# Shaping a nanobody against SH3 domain-binding glutamic acid-rich-like protein

The target is SH3 domain-binding glutamic acid-rich-like protein from Bilateria, possibly just one domain of it.

Target sequence: MVIKVYFSSVTGIPEVNSRQKLLYSILETKQIKYAIVDVSQDSNKDEKEYMIKYATQSGGTKSQPNPEVPFTPQIFNDGVYCGDYNSFEVANELGTLKEFLKING

Starting nanobody: EVQLVESGGGLVQPGGSLRLSCAASGRSFSNYNMGWFRQAPGQEREFVALIRSVFGITDYSDSAKGRFTISRDNAKNTVYLQMNSLKPEDTGVYFCAAQLTSFGDFDYWGQGTQVTVSS

In silico complex, binder last:
Amino acid sequence: MVIKVYFSSVTGIPEVNSRQKLLYSILETKQIKYAIVDVSQDSNKDEKEYMIKYATQSGGTKSQPNPEVPFTPQIFNDGVYCGDYNSFEVANELGTLKEFLKING
Amino acid sequence: EVQLVESGGGLVQPGGSLRLSCAASGRSFSNYNMGWFRQAPGQEREFVALIRSVFGITDYSDSAKGRFTISRDNAKNTVYLQMNSLKPEDTGVYFCAAQLTSFGDFDYWGQGTQVTVSS
């Protein structure tokens, strides 16, 4: 069971970069086990294609609410889609992160 | 699968400096957190430094803080440990390690490179 976060280290969109930093901070503070995939790297092309195929939430921004390719971050657990940053943030605020991340006890 | 090969170890006087390198082979190096560990004879392997796969985040043991600097070059699939102000207590075999899952185990280990700090 591995939480996988799809990430871009090369983003020109400040809102996307801020979301990625906040996601990282929350995962670290809560000591949630997770792996990273940097979709800006050519070696991760197959993983990027997987994210594009299965991430159904766009991760849109105010200036680009409906991007043609889902914006990062996108969160999966063992290949099963969990959601984008906004869904993660809501789950964190409600105290339901385990359910959002599909971590069973 | 990742293979790790350390280099740069050697004999150095107290107060001296060494730079260790760890060459990684395999795809997806950029996804791994990379760490350095060390082991003195008769001692358990101990953590020295970690560099996360993202944001350039680093972490150091108390003994390494202020003296050692971990860095990475994803284009060269290489991680480095710059060791300054070396002390005899730093003597040991230094291992490079790769971790895919933060807060998980380290999955891959190098063979180690010997560092000896002695006059």
């Amino acid at each position: 069971m591995v939480i996988k976060v799809y990430f871009s280290s090369v983003t020109g969109i400040p809102e996307v970069n801020s979301r990625q930093k906040l996601l990282y901070s929350i995962l670290e503070t809560k000591q949630i086990k997770y792996a990273i995939v940097d979709v800006s790297q050519d070696s991760n092309k197959d993983e990027k294609e997987y994210m594009i195929k299965y991430a159904t939430q766009s991760g849109g921004t105010k200036s680009q609410p409906n991007p043609e390719v889902p914006f990062t971050p996108q969160i999966f657990n063992d290949g099963v889609y969990c959601g984008d940053y906004n869904s993660f943030e809501v789950a964190n605020e409600l105290g339901t992160l385990k359910e959002f991340l599909k971590i069973n006890g | 699968e990742v293979q790790l090969v350390e280099s740069g170890g050697g004999l150095v006087q107290p107060g001296g400096s060494l730079r260790l390198s760890c060459a990684a082979s395999g795809r997806s190096f950029s996804n791994y957190n990379m760490g350095w560990f060390r082991q003195a004879p008769g001692q358990e392997r101990e953590f020295v430094a970690l560099i996360r796969s993202v944001f350039g985040i680093t972490d150091y043991s108390d003994s390494a803080k202020g003296r050692f600097t971990i860095s990475r070059d994803n284009a060269k699939n290489t991680v480095y440990l710059q060791m300054n102000s070396l002390k005899p207590e730093d003597t040991g075999v230094y291992f490079c390690a790769a971790q895919l899952t933060s807060f998980g185990d380290f999955d891959y280990w190098g063979q180690g490179t010997q560092v000896t700090v002695s006059s």

The site spans a target helix bearing Gln20, Lys21, Tyr24 and Glu28, a strand running from Tyr34 to Asp38, and neighboring residues such as Phe7 and Asn44. Numbering is sequential along each chain, with no antibody scheme.

All structures and effects on binding here are a prediction model's estimates, not measurements. Each mutant is built on and compared with the baseline, the best design so far. Replaced residues belong to the binder, and the residues they contact to the target.

## Tyrosine in place of Ile57

Q: In CDR2, Ile57 rests on the target's Tyr24. Does tyrosine raise, lower or preserve binding?

A: It roughly preserves predicted binding, so the baseline stands. Tyrosine also rests on Tyr24, which apparently accepts either hydrophobic partner.

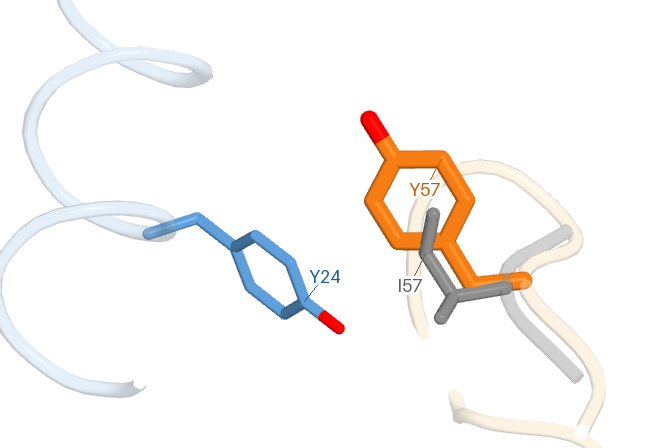
Tyrosine in place of Ile57 beside Tyr24, with the old side chain gray, the new one orange and target residues blue. Only one of the repeated predictions is pictured each time, with dashes for its possible hydrogen bonds; the discussion ignores those that don't recur across predictions.

## Glutamine in place of Ser28, isoleucine in place of Thr101, tyrosine in place of Gly104

Q: Ser28 in CDR1 hydrogen-bonds to Asn44. In CDR3, Thr101 lies against Lys33 and Tyr34, and Gly104 grazes Lys33. What effect should we expect?

A: They are expected to diminish binding. Gln28 keeps the bond, Ile101 adds Val2, and Tyr104 leans on Lys33, so the contacts do not explain the loss.

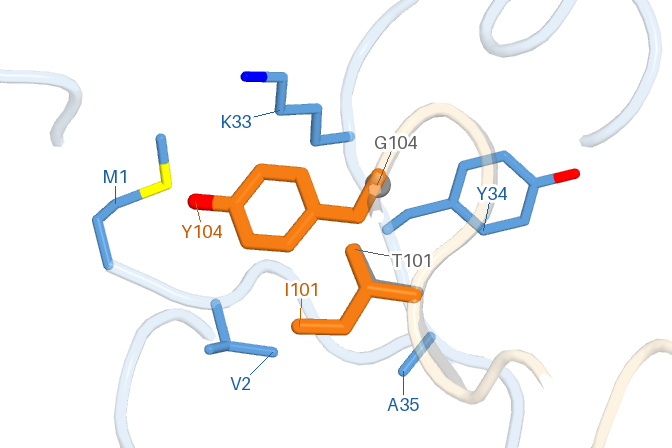
Isoleucine in place of Thr101 and tyrosine in place of Gly104, near Val2, Lys33 and Tyr34.

## Glutamine in place of Thr101

Q: Thr101 touches Lys33 and Tyr34. How would you rate this replacement?

A: Beneficial, the model predicts, and it joins the baseline. Gln101 keeps both contacts and reaches Val2. Length with a polar tip may suit this spot, since isoleucine also reaches Val2, though in a mutant with other changes.

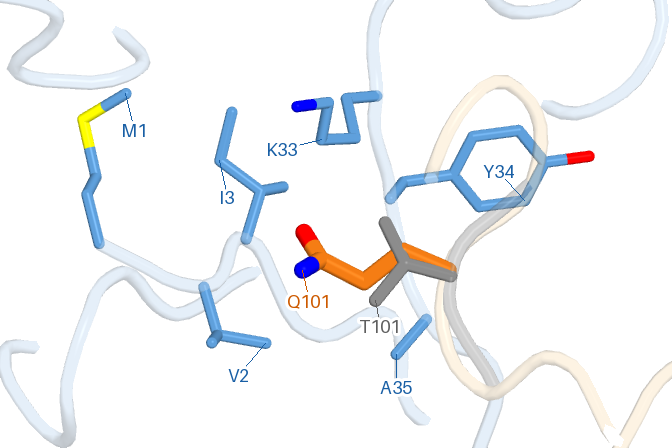
Glutamine in place of Thr101, near Val2, Lys33 and Tyr34.

## Tyrosine in place of Phe55, leucine in place of Gln101, tyrosine in place of Phe103

Q: Phe55 in CDR2 lies on Gln20, Lys21 and Tyr24. Gln101 meets Val2, Lys33 and Tyr34, and Phe103 in CDR3 covers Glu28, Gln31 and Tyr34. Is this mutant better or worse?

A: Far worse in the prediction, with no reliable placement on the target. Three contact residues change together, so none can be blamed alone.

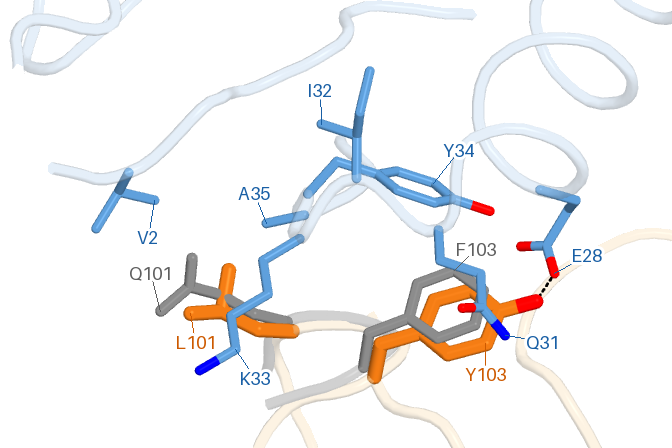
Tyrosine in place of Phe103 and leucine in place of Gln101, near Val2, Glu28, Gln31 and Tyr34.

## Glutamine in place of Phe55

Q: Phe55 lies along the helix at Gln20, Lys21 and Tyr24. Does glutamine raise, lower or preserve binding?

A: It sharply lowers predicted binding, and the pose becomes uncertain. The nonpolar ring probably anchors CDR2 against Tyr24 and the carbon stems of its neighbors, as a flexible amide cannot.

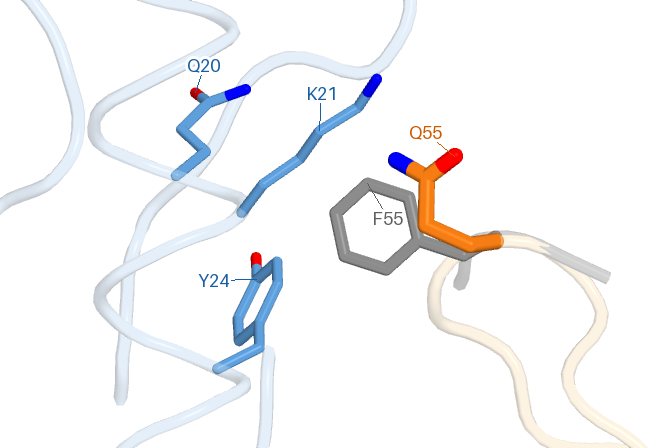
Glutamine in place of Phe55, near Gln20, Lys21 and Tyr24.

## Aspartate in place of Asn31, asparagine in place of Gln101, valine in place of Phe103

Q: Asn31 in CDR1 touches Ile36 and hydrogen-bonds to Asn44 and the Asp38 backbone. Gln101 and Phe103 flank Tyr34. What is the expected effect?

A: Binding is expected to fall steeply, and no dependable pose emerges. Aspartate lacks asparagine's side-chain hydrogen-bond donor and both CDR3 residues shrink, any of which could contribute.

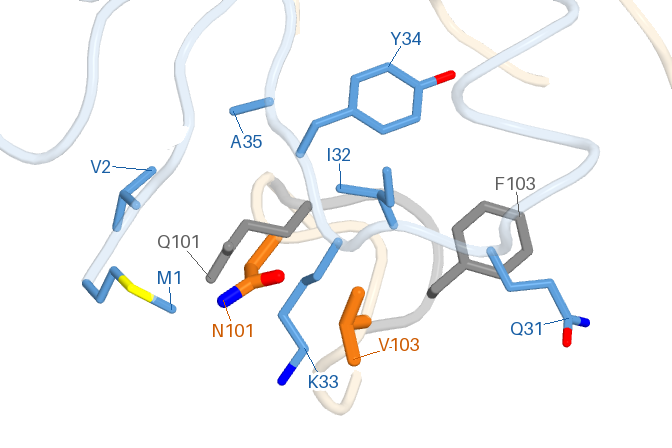
Valine in place of Phe103 and asparagine in place of Gln101, laid onto the baseline's pose near Val2, Gln31 and Tyr34.

## Tryptophan in place of Val54

Q: Val54 in CDR2 nestles among Phe7, Tyr24 and Ile36. How does tryptophan rate?

A: Most likely neutral, by prediction, and it is not kept. The ring adds Val5, Gln20, Leu23, Leu27 and Tyr34, while Ser28 loses its bond to Asn44. This hydrophobic pocket seems to accept bulk without rewarding it.

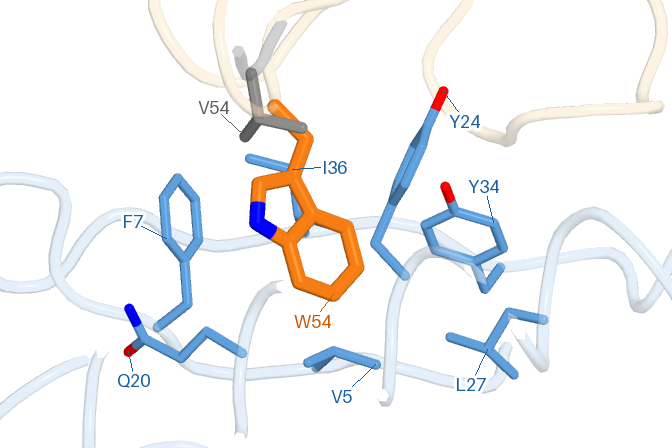
Tryptophan in place of Val54, among Phe7, Tyr24, Leu27 and Ile36.

## Arginine in place of Ser28, methionine in place of Val54, asparagine in place of Phe55

Q: Ser28 bonds to Asn44, Val54 occupies the pocket by Phe7, and Phe55 lies on the helix. Better or worse than the baseline?

A: Predicted to be far worse, with no trustworthy pose. Losing Phe55 is a plausible cause, given the glutamine result, but it is not isolated here.

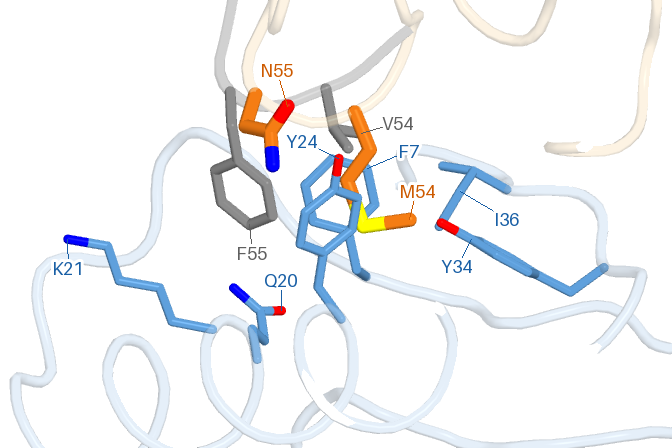
Methionine in place of Val54 and asparagine in place of Phe55, laid onto the baseline's pose near Phe7, Lys21 and Tyr24.

## Asparagine in place of Phe103

Q: Phe103 covers Glu28, Gln31 and Tyr34. Does asparagine raise, lower or preserve binding?

A: Modelled binding is about preserved, and the baseline stays. Asn103 touches Gln31 and Lys33 and hydrogen-bonds to Glu28 and the Ile32 backbone. Polar bonds seem to compensate for the ring.

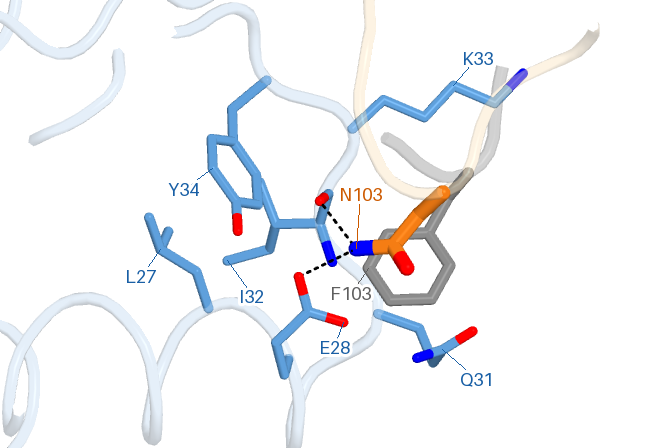
Asparagine in place of Phe103, near Glu28, Gln31, Ile32 and Lys33.

## Glycine in place of Phe103

Q: What should we expect from glycine at this same spot against Glu28, Gln31 and Tyr34?

A: It is expected to diminish binding greatly. Gly103 only brushes Lys33. With no side chain, it presumably replaces neither the ring's packing nor asparagine's bonds.

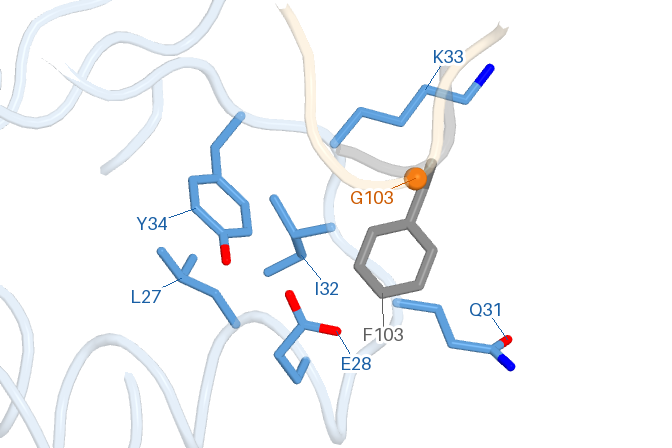
Glycine in place of Phe103, near Glu28, Gln31, Lys33 and Tyr34.

## Asparagine in place of Ser53

Q: Ser53 in CDR2 only skims Ile36. How would you rate asparagine?

A: Neutral in the model, so it is set aside. Asn53 bonds to the Ile36 backbone, but CDR1 loses contacts with Gln41, Asn44 and the Asp38 backbone, perhaps cancelling the gain.

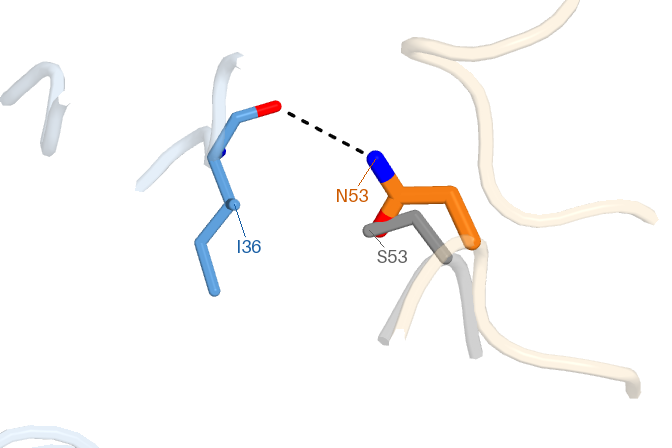
Asparagine in place of Ser53, beside Ile36.

## Tyrosine in place of Phe103

Q: The Phe103 ring meets Glu28, Gln31 and Tyr34. Does an added hydroxyl leave binding better or worse?

A: Worse, as computed. Tyr103 hydrogen-bonds to Glu28 but leaves Tyr34. Asparagine does both without penalty, so the difference may be its extra bond to the Ile32 backbone.

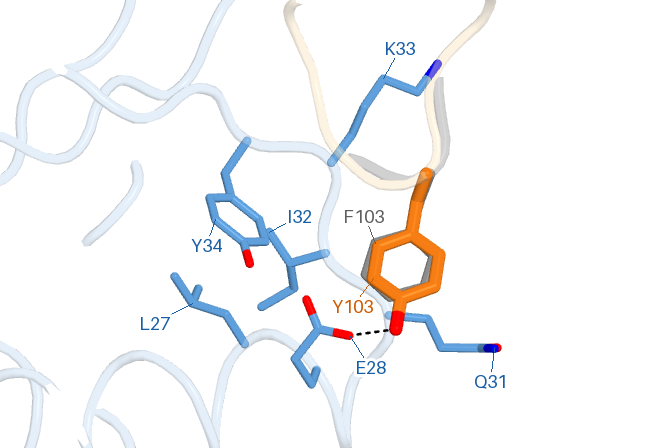
Tyrosine in place of Phe103, near Glu28, Gln31 and Tyr34.

## Tyrosine in place of Ser28, proline in place of Arg52, glutamine in place of Leu100

Q: Ser28 bonds to Asn44, Arg52 in CDR2 forms a salt bridge with Glu28, and Leu100 in CDR3 rests on Ala35. Does binding rise, fall or hold?

A: It is predicted to fall. Tyr28 bonds to Asp46, but Pro52 makes no lasting contact and Gln100 hardly reaches the strand. The binder's Val54 and Ile57 also leave Tyr24. The lost salt bridge is one suspect among several.

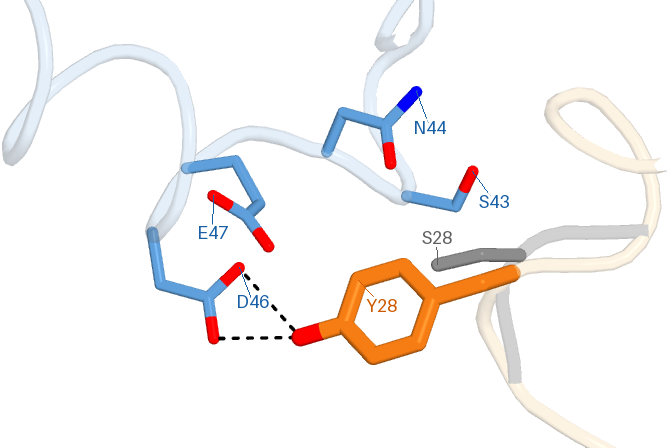
Tyrosine in place of Ser28, near Asn44 and Asp46.

## Glutamine in place of Ser30

Q: Ser30 in CDR1 touches Gln41. What is glutamine's expected effect?

A: Weaker binding is expected. Gln30 adds a bond to Ser43, but Ser28 loses Asn44 and Asn31 loses the Asp38 backbone. The longer side chain may unsettle the loop.

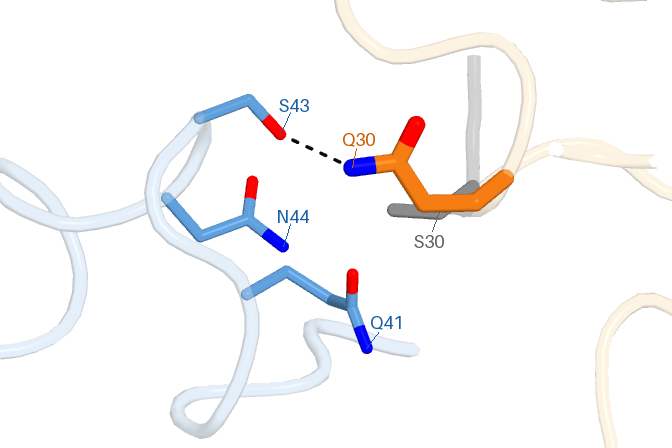
Glutamine in place of Ser30, near Gln41, Ser43 and Asn44.

## Arginine in place of Ser102

Q: Ser102 in CDR3 lies against Tyr34, and their backbones share a hydrogen bond. How does arginine rate?

A: Harmful, the prediction suggests. Arg102 keeps that bond and gains a salt bridge with Glu28, but Phe103 comes off Tyr34. Crowding may outweigh a second positive partner for Glu28.

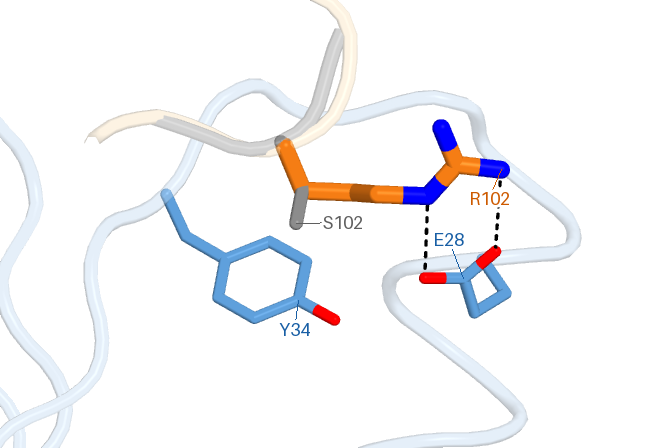
Arginine in place of Ser102, near Glu28 and Tyr34.

## Glycine in place of Ser53, tyrosine in place of Ile57, asparagine in place of Phe103

Q: Ser53 skims Ile36, Ile57 rests on Tyr24, and Phe103 covers Glu28, Gln31 and Tyr34. Is the combination better or worse?

A: Predicted to be far better, and all three enter the baseline. Gly53 grazes Phe7 and Ile36, Tyr57 stays on Tyr24, and Asn103 hydrogen-bonds to Gln31 and the Ile32 backbone. The binder's Arg52 gains packing and a hydrogen bond with Tyr24, while Phe55 leaves it.

Tyr57 and Asn103 are each neutral alone. Glycine may let CDR2 settle better, or the replacements may cooperate, but glycine is untested by itself.

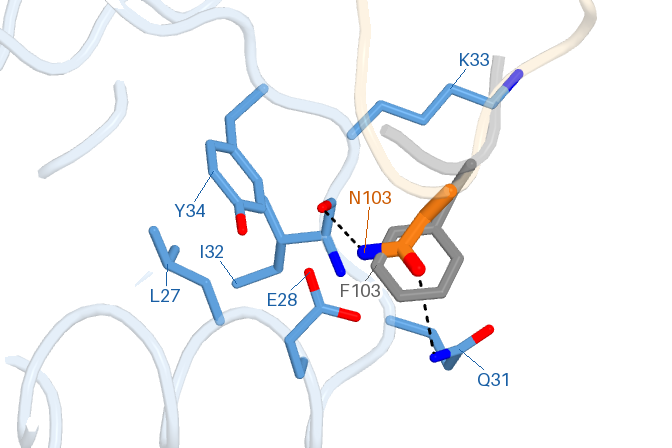
Asparagine in place of Phe103, near Gln31, Ile32 and Lys33.

## Tyrosine in place of Leu100

Q: Leu100 rests on Ala35. Does tyrosine raise, lower or preserve binding?

A: It raises predicted binding and is carried forward. Tyr100 has the same partner, so the contacts offer little explanation, though a flat ring may cover the small alanine better.

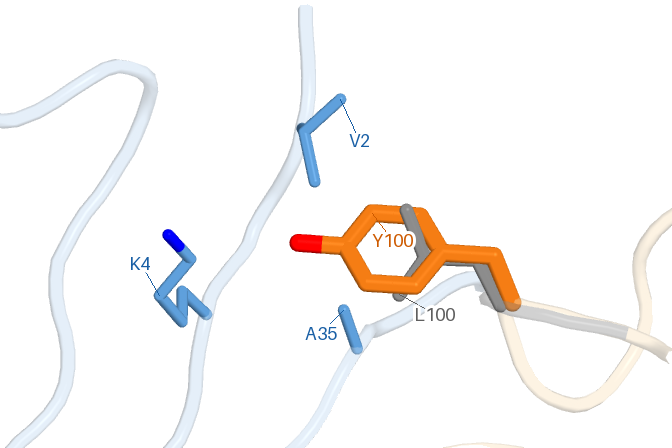
Tyrosine in place of Leu100, near Val2, Lys4 and Ala35.

## Glycine in place of Asn103

Q: Asn103 touches Lys33 and bonds to Gln31 and the Ile32 backbone. What should glycine do?

A: It is expected to diminish binding, so asparagine stays. Only a faint touch on Lys33 survives, and Arg52 loses its salt bridge with Glu28. Again, this position appears to need a side chain.

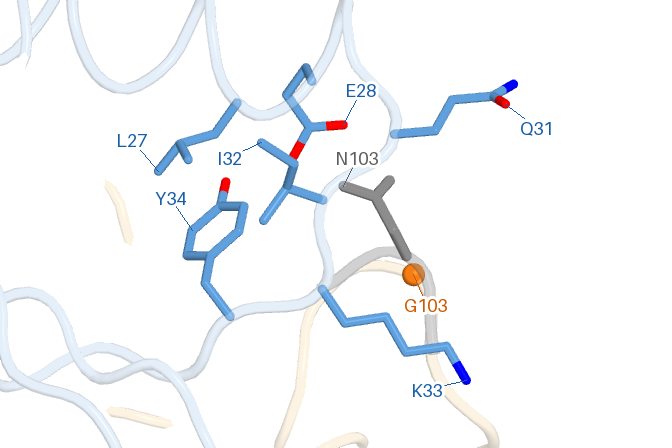
Glycine in place of Asn103, near Glu28, Gln31, Ile32 and Lys33.

## What the target wants from a binder

The best design carries Gly53, Tyr57, Tyr100, Gln101 and Asn103. It is predicted to bind far better than the starting nanobody, with a confidently modelled interface.

Final nanobody: EVQLVESGGGLVQPGGSLRLSCAASGRSFSNYNMGWFRQAPGQEREFVALIRGVFGYTDYSDSAKGRFTISRDNAKNTVYLQMNSLKPEDTGVYFCAAQYQSNGDFDYWGQGTQVTVSS

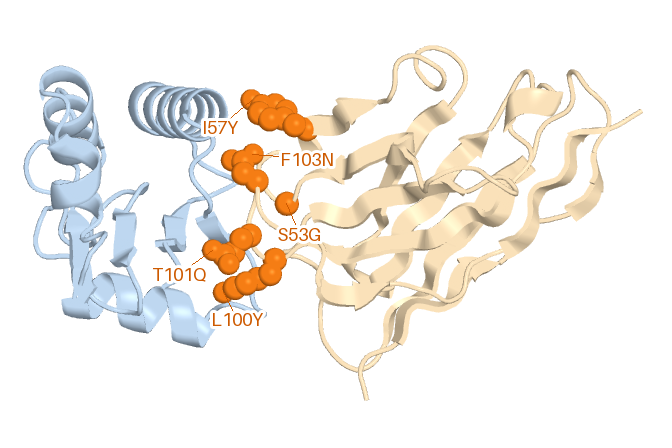
The final complex, with the target pale blue, the binder pale orange and side chains that differ from the start as orange spheres.

In CDR2, the predictions favor phenylalanine at 55 against the target's Phe7, Gln20 and Lys21, and a hydrophobic residue at 54, where valine suffices. Arg52 pairs with Glu28 and joins Tyr57 around Tyr24. Gly53 is supported only in combination with Tyr57 and Asn103.

In CDR3, they favor tyrosine at 100 over the target's Ala35, glutamine at 101 reaching Val2, a small serine at 102 pairing with the Tyr34 backbone, and asparagine at 103 bonding to Gln31 and the Ile32 backbone. In CDR1, Asn31 holds the Asp38 backbone and Asn44.

The predictions argue against a polar amide at 55, glycine or tyrosine at 103, glutamine at 30 and arginine at 102. An added hydrogen bond or salt bridge often fails to help here when existing contacts are lost with it.